# Fitting a helical minibinder to ribosomal protein uS8

A leucine sits in a surface loop of small ribosomal subunit protein uS8 from a Candidatus Lambdaproteobacteria bacterium, with acidic residues just before it, a proline just after, and basic residues on the neighbouring strands. This patch is the site for a 94-residue minibinder. The structures and outcomes described here are a model's predictions, plausible but untested by experiment.

Target sequence: MTDPVADFLTHLRNATMRRHASVDTSSSKLKLEIARVFKEEGFIAGFTAYTNESGKARLAVELKYDEQGDSVIRGVKRISRPGLRRHAGYDEILPVYNGQGIAVVTTSQGVMTDQACRTHQVGGEILCHIW

Starting binder: SVLERNRKAAKQMAKELREAYEKLEFGEDDYDDFDEVQIALYTFLDIIDEHGDDEEERKKFFNELFDKLEKQAESATPKARRLIEIFLRNARKL

From the binder's first helix, Lys11 forms salt bridges with target Asp91 and Glu92, while Tyr21 meets Pro95 and Asn98. From its second, Tyr42 lies across the target's strands. Binder Leu17, Phe34, Gln38 and Leu41 surround the loop leucine, Leu94. Each design modifies the current lead, the best binder so far, which is initially the starting sequence.

## The Leu94 loop and the strands beside it

The first design combines R18T, Y42L and L45A, and by the model it is far less likely to bind. In the current lead, Tyr42 rests against target Ile79, Arg86, Ala88, Ile126 and His129, and hydrogen-bonds to that histidine. Binder Leu45 covers Ala88 and Glu92, while Arg18 only grazes the loop. The variant has no reliable placement, perhaps because smaller side chains leave the strands poorly covered.

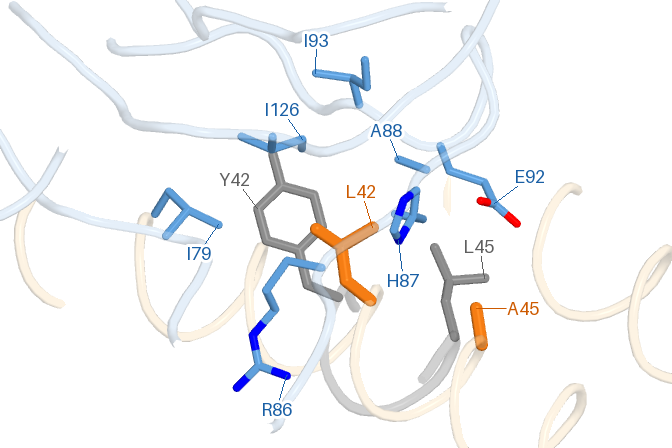
Y42L and L45A near target Ile79, Arg86, Ala88 and Glu92, with old side chains gray, new ones orange and target residues blue. The close-ups each come from a single predicted structure, whose polar contacts are dashed; the text goes by what most predictions agree on, which may be fewer bonds.

With K11R, F34Y and D35E, predicted binding becomes far more likely. Binder Arg11 lies along Asp91 and Glu92, keeping the salt bridge to Asp91. Tyr34 retains the contact with target Leu94, extends it to Pro95, and hydrogen-bonds to the proline's backbone, which a phenylalanine side chain cannot do. The longer Glu35 adds packing to its salt bridge with target Lys77, and binder Arg18 settles against Pro95. Any of these may contribute, and all three substitutions are carried forward.

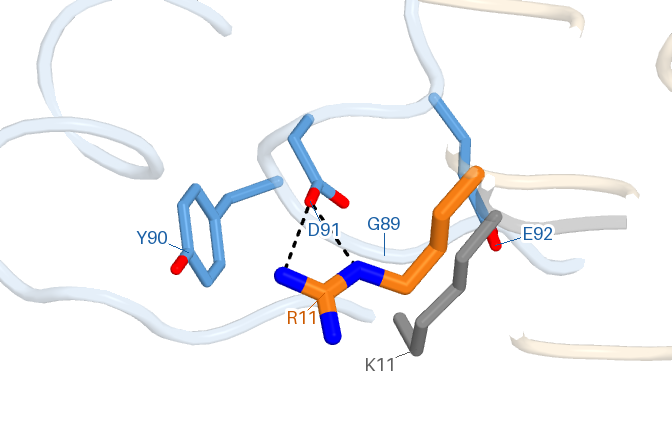
K11R beside target Asp91 and Glu92.

R18H, Y34W and Y42D together make binding much less likely in the model, which cannot place this binder with confidence. Arg18 and Tyr34 of the current lead both touch target Pro95, and Tyr42 spans the strands. Aspartate probably suits that partly nonpolar surface poorly, although the other substitutions may share the blame.

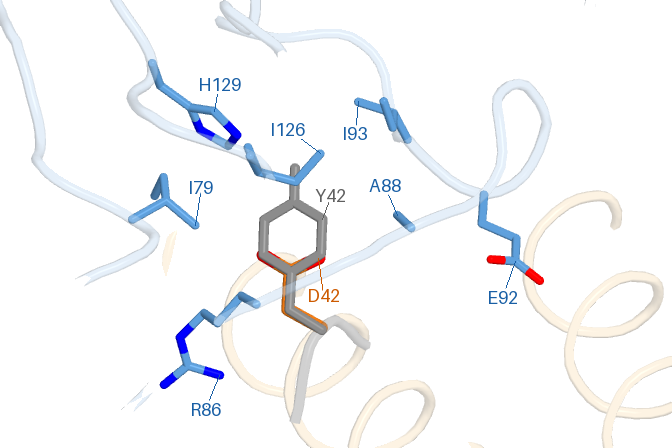
Y42D laid onto the earlier design's pose, near target Ile79, Arg86, Ile126 and His129.

A design carrying L17Q, E28L and Q38G is also predicted to be far less likely to bind. In the current lead, Leu17 and Gln38 press against target Leu94, Gln38 hydrogen-bonds to the backbone of Leu94 and Pro95, and Glu28 only brushes Tyr97. No dependable pose emerges. Glycine has no side chain to make those bonds, and glutamine at 17 offers the leucine a more polar neighbour.

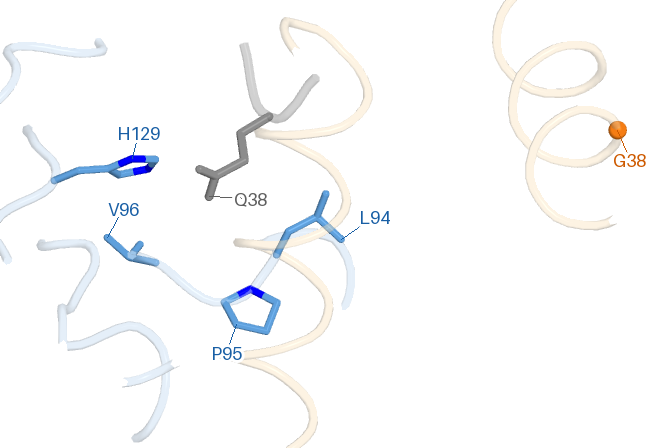
Q38G laid onto the earlier design's pose, near target Leu94, Pro95 and His129.

Substituting Y34L, I39V and L45M sharply lowers the modelled likelihood of binding. Binder Leu34 has no lasting contact where tyrosine meets Leu94 and Pro95. Val39 still touches target Lys77, and Met45 keeps Glu92 but leaves Ala88. Binder Arg18 also comes off Pro95, and Tyr21 loses its hydrogen bonding to Asn98. New contacts elsewhere with target Leu94 and Tyr97 apparently do not compensate.

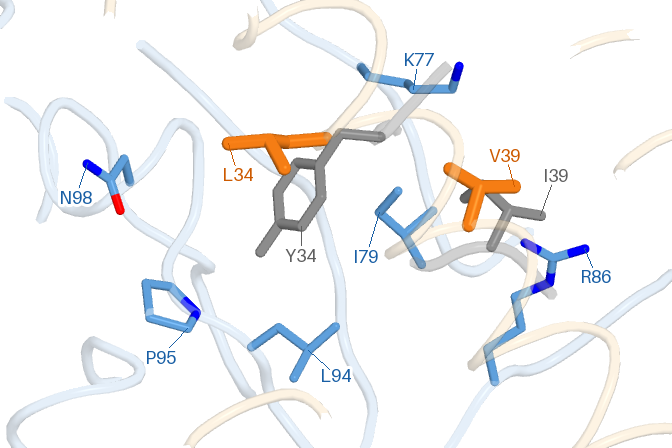
I39V and Y34L with target Lys77, Leu94 and Pro95.

R11K, Y34F and Q38Y give a binder that the model finds far less likely to bind. The first two restore starting residues, removing the hydroxyl through which Tyr34 bonds to the target backbone. The third puts a bulky ring where Gln38 bonds to the same loop. Since Lys11 and Phe34 allow a defined pose in the starting binder and this variant has none, Q38Y is a reasonable suspect, though it is not isolated.

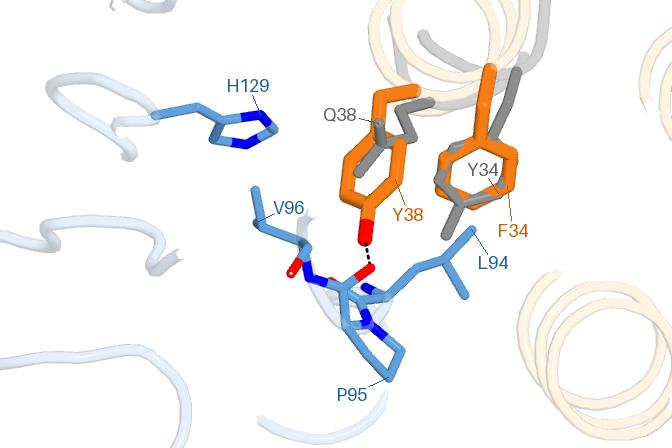
Q38Y and Y34F beside target Leu94, Pro95, Val96 and His129.

## Around target Arg86 and Glu92

The design with M13I, G27S and I39E is more likely to bind, by the model. Where binder Ile39 simply leans on Lys77, Glu39 forms salt bridges with target Lys77 and Arg86. Position 13 makes no steady contact before or after, and Ser27, in a binder loop, only skims Asn98. Charge pairing is a plausible source of the gain, which comes despite some lost packing by binder Tyr34 and Tyr42. This design becomes the current lead.

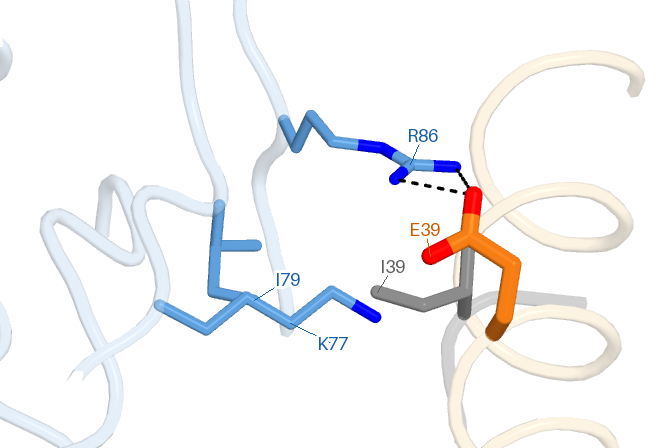
I39E with target Lys77, Ile79 and Arg86.

Adding K8E, L41F and D46Q raises the predicted likelihood of binding. The larger Phe41 keeps leucine's contact with target Leu94 and also reaches Glu92. Gln46 exchanges a salt bridge with target Arg86 for a hydrogen bond, while position 8 remains without a steady partner. Binder Tyr42 gives up Ile79 and its bond to His129, bonding instead to the Leu94 backbone. Binder Glu28 gains packing against Tyr97, and Arg18 loses a bond to the Ile93 backbone. Fuller coverage of the loop may explain the result, and all three substitutions join the current lead.

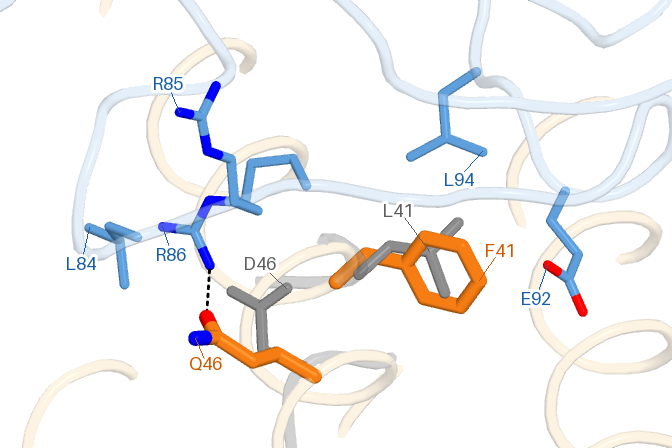
D46Q and L41F near target Arg86, Glu92 and Leu94.

After A14Y, Y42F and L45Y, the model considers binding far less likely and finds no trustworthy arrangement. Ala14 and Leu45 of the current lead both fit against target Glu92, so tyrosines there may crowd it. Phe42 keeps a ring but lacks the hydroxyl that bonds to the target's Leu94 backbone.

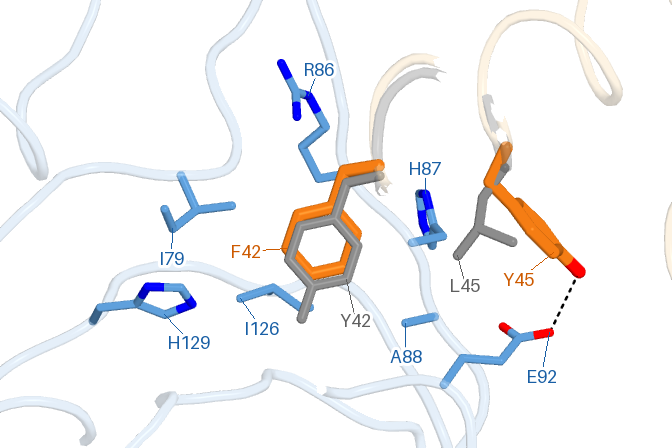
Y42F and L45Y near target Arg86, Ala88, Glu92 and Ile126.

## Along the loop from Asp91 to Asn98

R11K, Y21W and Q38R leave the binder much less likely to bind in the prediction. Lys11 still touches target Asp91 and Glu92 but lacks arginine's salt bridge. Trp21 hydrogen-bonds to Asn98 without tyrosine's packing against Pro95 and Asn98. Arg38 preserves glutamine's contacts with the loop and adds packing and a hydrogen bond to target His129, so extra contacts at one position do not guarantee a better design.

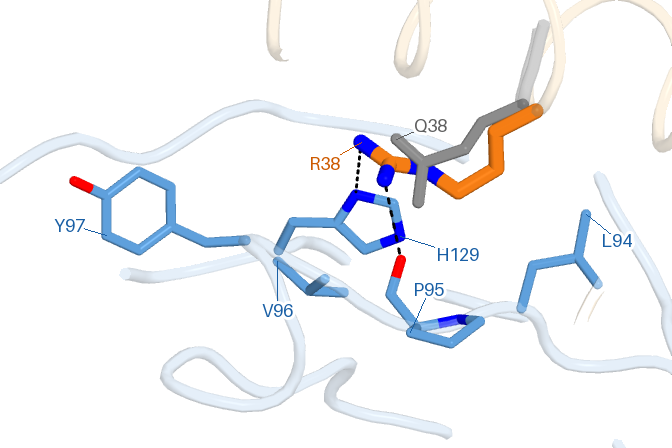
Q38R with target Leu94, Pro95 and His129.

For R11P, L17Y and Q46S, the computed chance of binding falls steeply. Pro11 stays against target Asp91 and Glu92, but it cannot form a salt bridge and may distort the first helix. Tyr17 still meets target Leu94, and Ser46 bonds to the Arg85 backbone in place of Arg86. Binder Tyr34 and Glu28 lose their packing against Pro95 and Tyr97, respectively, suggesting a disturbance along the loop.

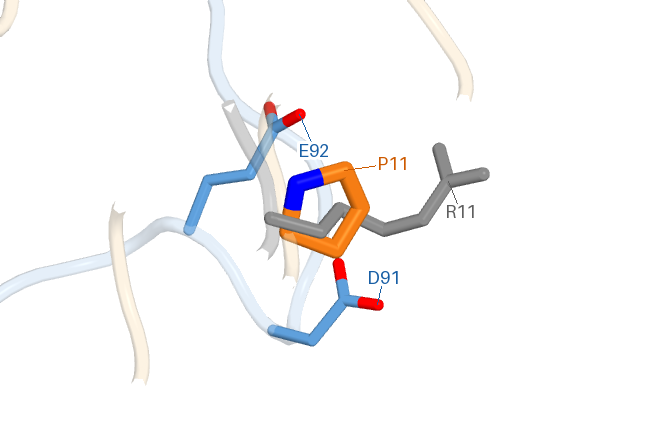
R11P beside target Asp91 and Glu92.

The combination A14R, F41L and Y42D is far less likely to bind, according to the model, and its position on the target is uncertain. Arg14 could in principle pair with target Glu92, but may not fit where alanine sits against it. The other substitutions remove the rings that cover target Glu92 and Leu94 from position 41, and Arg86 and Ile126 from position 42.

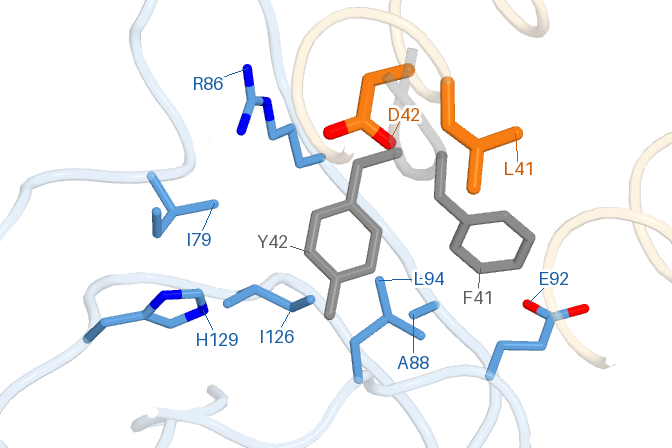
Y42D and F41L near target Arg86, Glu92, Leu94 and Ile126.

## The edge at Tyr97, Asn98 and Trp131

Y21N, F26Y and Y31W make predicted binding much less likely. The short Asn21 hardly reaches target Pro95 and Asn98, where tyrosine packs and makes a backbone hydrogen bond. Binder Tyr26 moves into contact with Asn98, and Trp31 adds Val96 to its partners Tyr97 and Trp131, but Tyr42 loses its bond to the Leu94 backbone while regaining Ile79. The added packing seems a poor exchange for the lost hold on the loop.

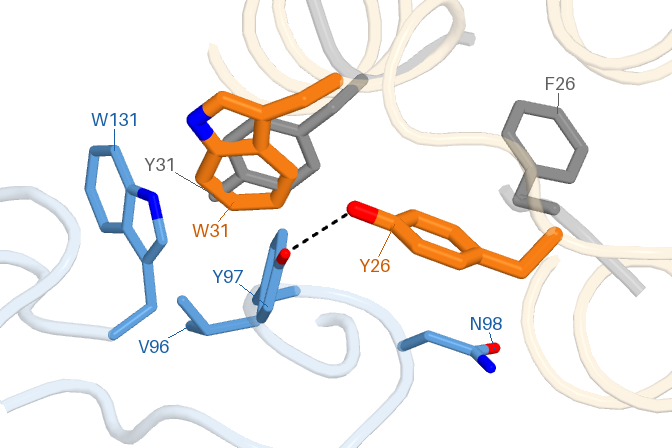
Y31W and F26Y with target Val96, Tyr97, Asn98 and Trp131.

A binder with F26W, E28R and Q46L is about as likely to bind as the current lead, by the model. Trp26 bonds through its own backbone to target Asn98, which phenylalanine only grazes. Arg28 gives up glutamate's salt bridge with Arg74 and its contacts with Tyr97, while Leu46 trades the Arg86 hydrogen bond for packing against target Leu84. Either these outlying contacts matter little or the gains and losses cancel. The substitutions are not retained.

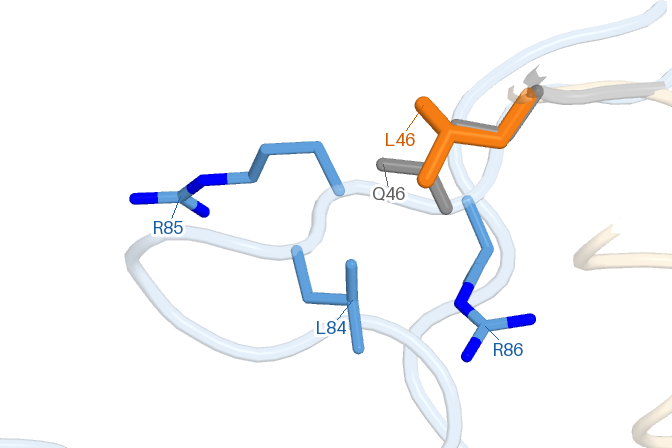
Q46L near target Leu84, Arg85 and Arg86.

With Y21P, E28V and E35D, binding is far less likely in the model, and no clear pose results. Proline removes the ring that lies against target Pro95 and Asn98 and may disrupt the binder's helix. Val28 cannot pair with target Arg74, and Asp35 shortens a side chain that scarcely reaches Lys77 and Trp131. Because the preceding design tolerates losing Glu28, position 21 is the likelier cause.

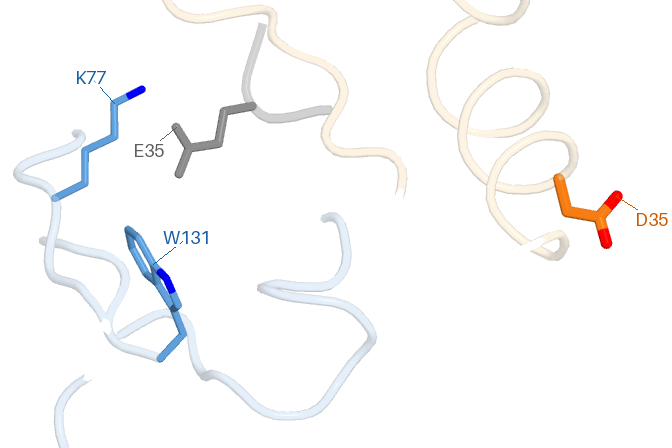
E35D laid onto the earlier design's pose, near target Lys77 and Trp131.

The model rates R7A, R11T and Y31W as less likely to bind. Ala7 loses arginine's salt bridge with target Glu92. Thr11 touches Asp91 and hydrogen-bonds to Glu92, but cannot keep the salt bridge to Asp91. Trp31 holds on to target Tyr97 while losing Trp131. Weaker charge pairing with the acidic residues is one reasonable explanation.

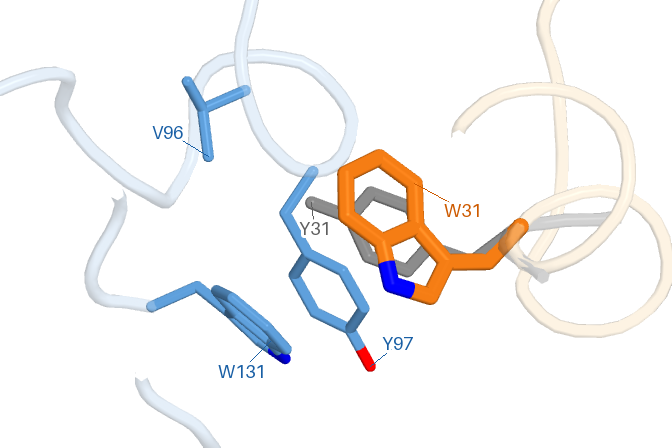
Y31W beside target Val96, Tyr97 and Trp131.

## The second helix over Lys77 and Arg86

F26M, E39F and Y42W greatly reduce the predicted likelihood of binding, leaving no convincing pose. Phe26 of the current lead is only marginally in contact with target Asn98, so the other positions offer better explanations. Phe39 cannot replace glutamate's salt bridge with target Arg86, and Trp42 may be too broad for tyrosine's place against Arg86 and Ile126.

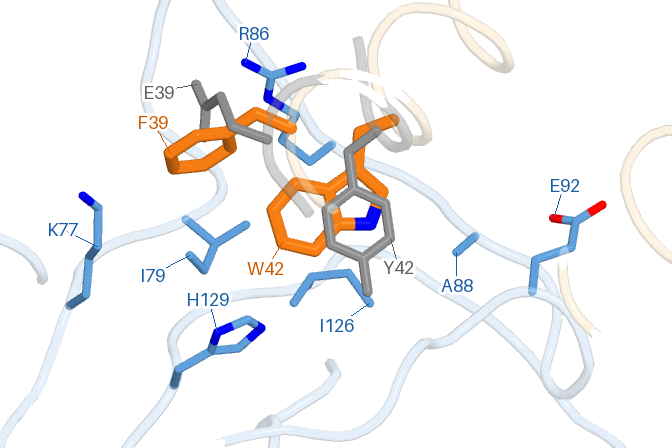
Y42W and E39F near target Lys77, Arg86, Ile126 and His129.

A design with E35V, T43E and Q46D is far less likely to bind, by the model. Val35 makes firmer contact with target Lys77 than glutamate does, Glu43 loses threonine's hydrogen bond to Arg86, and Asp46 turns glutamine's hydrogen bond to Arg86 into a salt bridge. These contacts do not readily explain so large a drop. Repulsion among binder Glu39, Glu43 and Asp46, on successive helical turns, is one possibility.

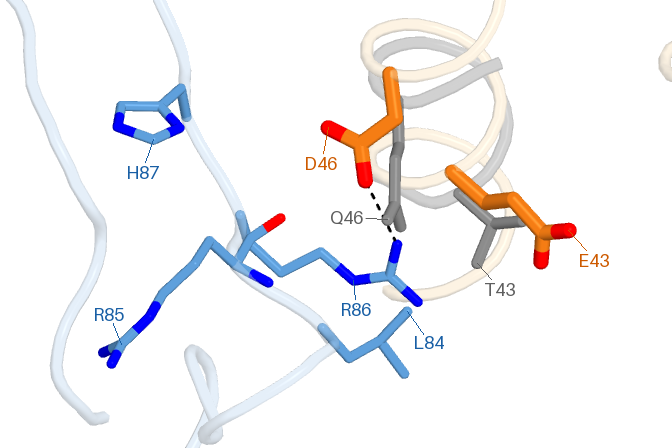
Q46D and T43E near target Leu84, Arg85, Arg86 and His87.

## The whole interface

The best design overall is the one formed by adding K8E, L41F and D46Q, and it also carries K11R, M13I, G27S, F34Y, D35E and I39E. The model is confident of its interface and finds it far more likely to bind than the starting binder.

Final sequence: SVLERNREAARQIAKELREAYEKLEFSEDDYDDYEEVQEAFYTFLQIIDEHGDDEEERKKFFNELFDKLEKQAESATPKARRLIEIFLRNARKL

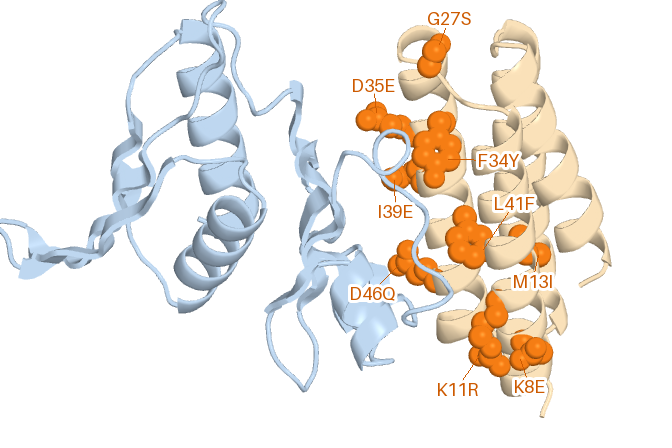
The final complex, with the target pale blue, the binder pale orange and side chains that differ from the start as orange spheres.

Because the substitutions come in groups, preferences at single positions remain inferences. The predictions favor a binder that both covers target Leu94 and Pro95 and hydrogen-bonds to the loop's backbone. Binder Leu17 and Phe41 supply nonpolar packing, while Tyr21, Tyr34, Gln38 and Tyr42 combine packing with a polar group that reaches that backbone. Around this core, the predictions favor complementary charge, with binder Arg7 and Arg11 facing Glu92 and Asp91, and Glu39 facing Arg86 alongside neutral residues at 43 and 46. Positions 26 and 28 appear to allow some variation.

The predictions disfavor designs that replace Tyr42, Gln38 or Tyr21, remove the hydroxyl at 34, enlarge Ala14, or exchange Leu17 or Leu45. They also argue against proline in the first helix and against clustering acidic side chains opposite target Arg86.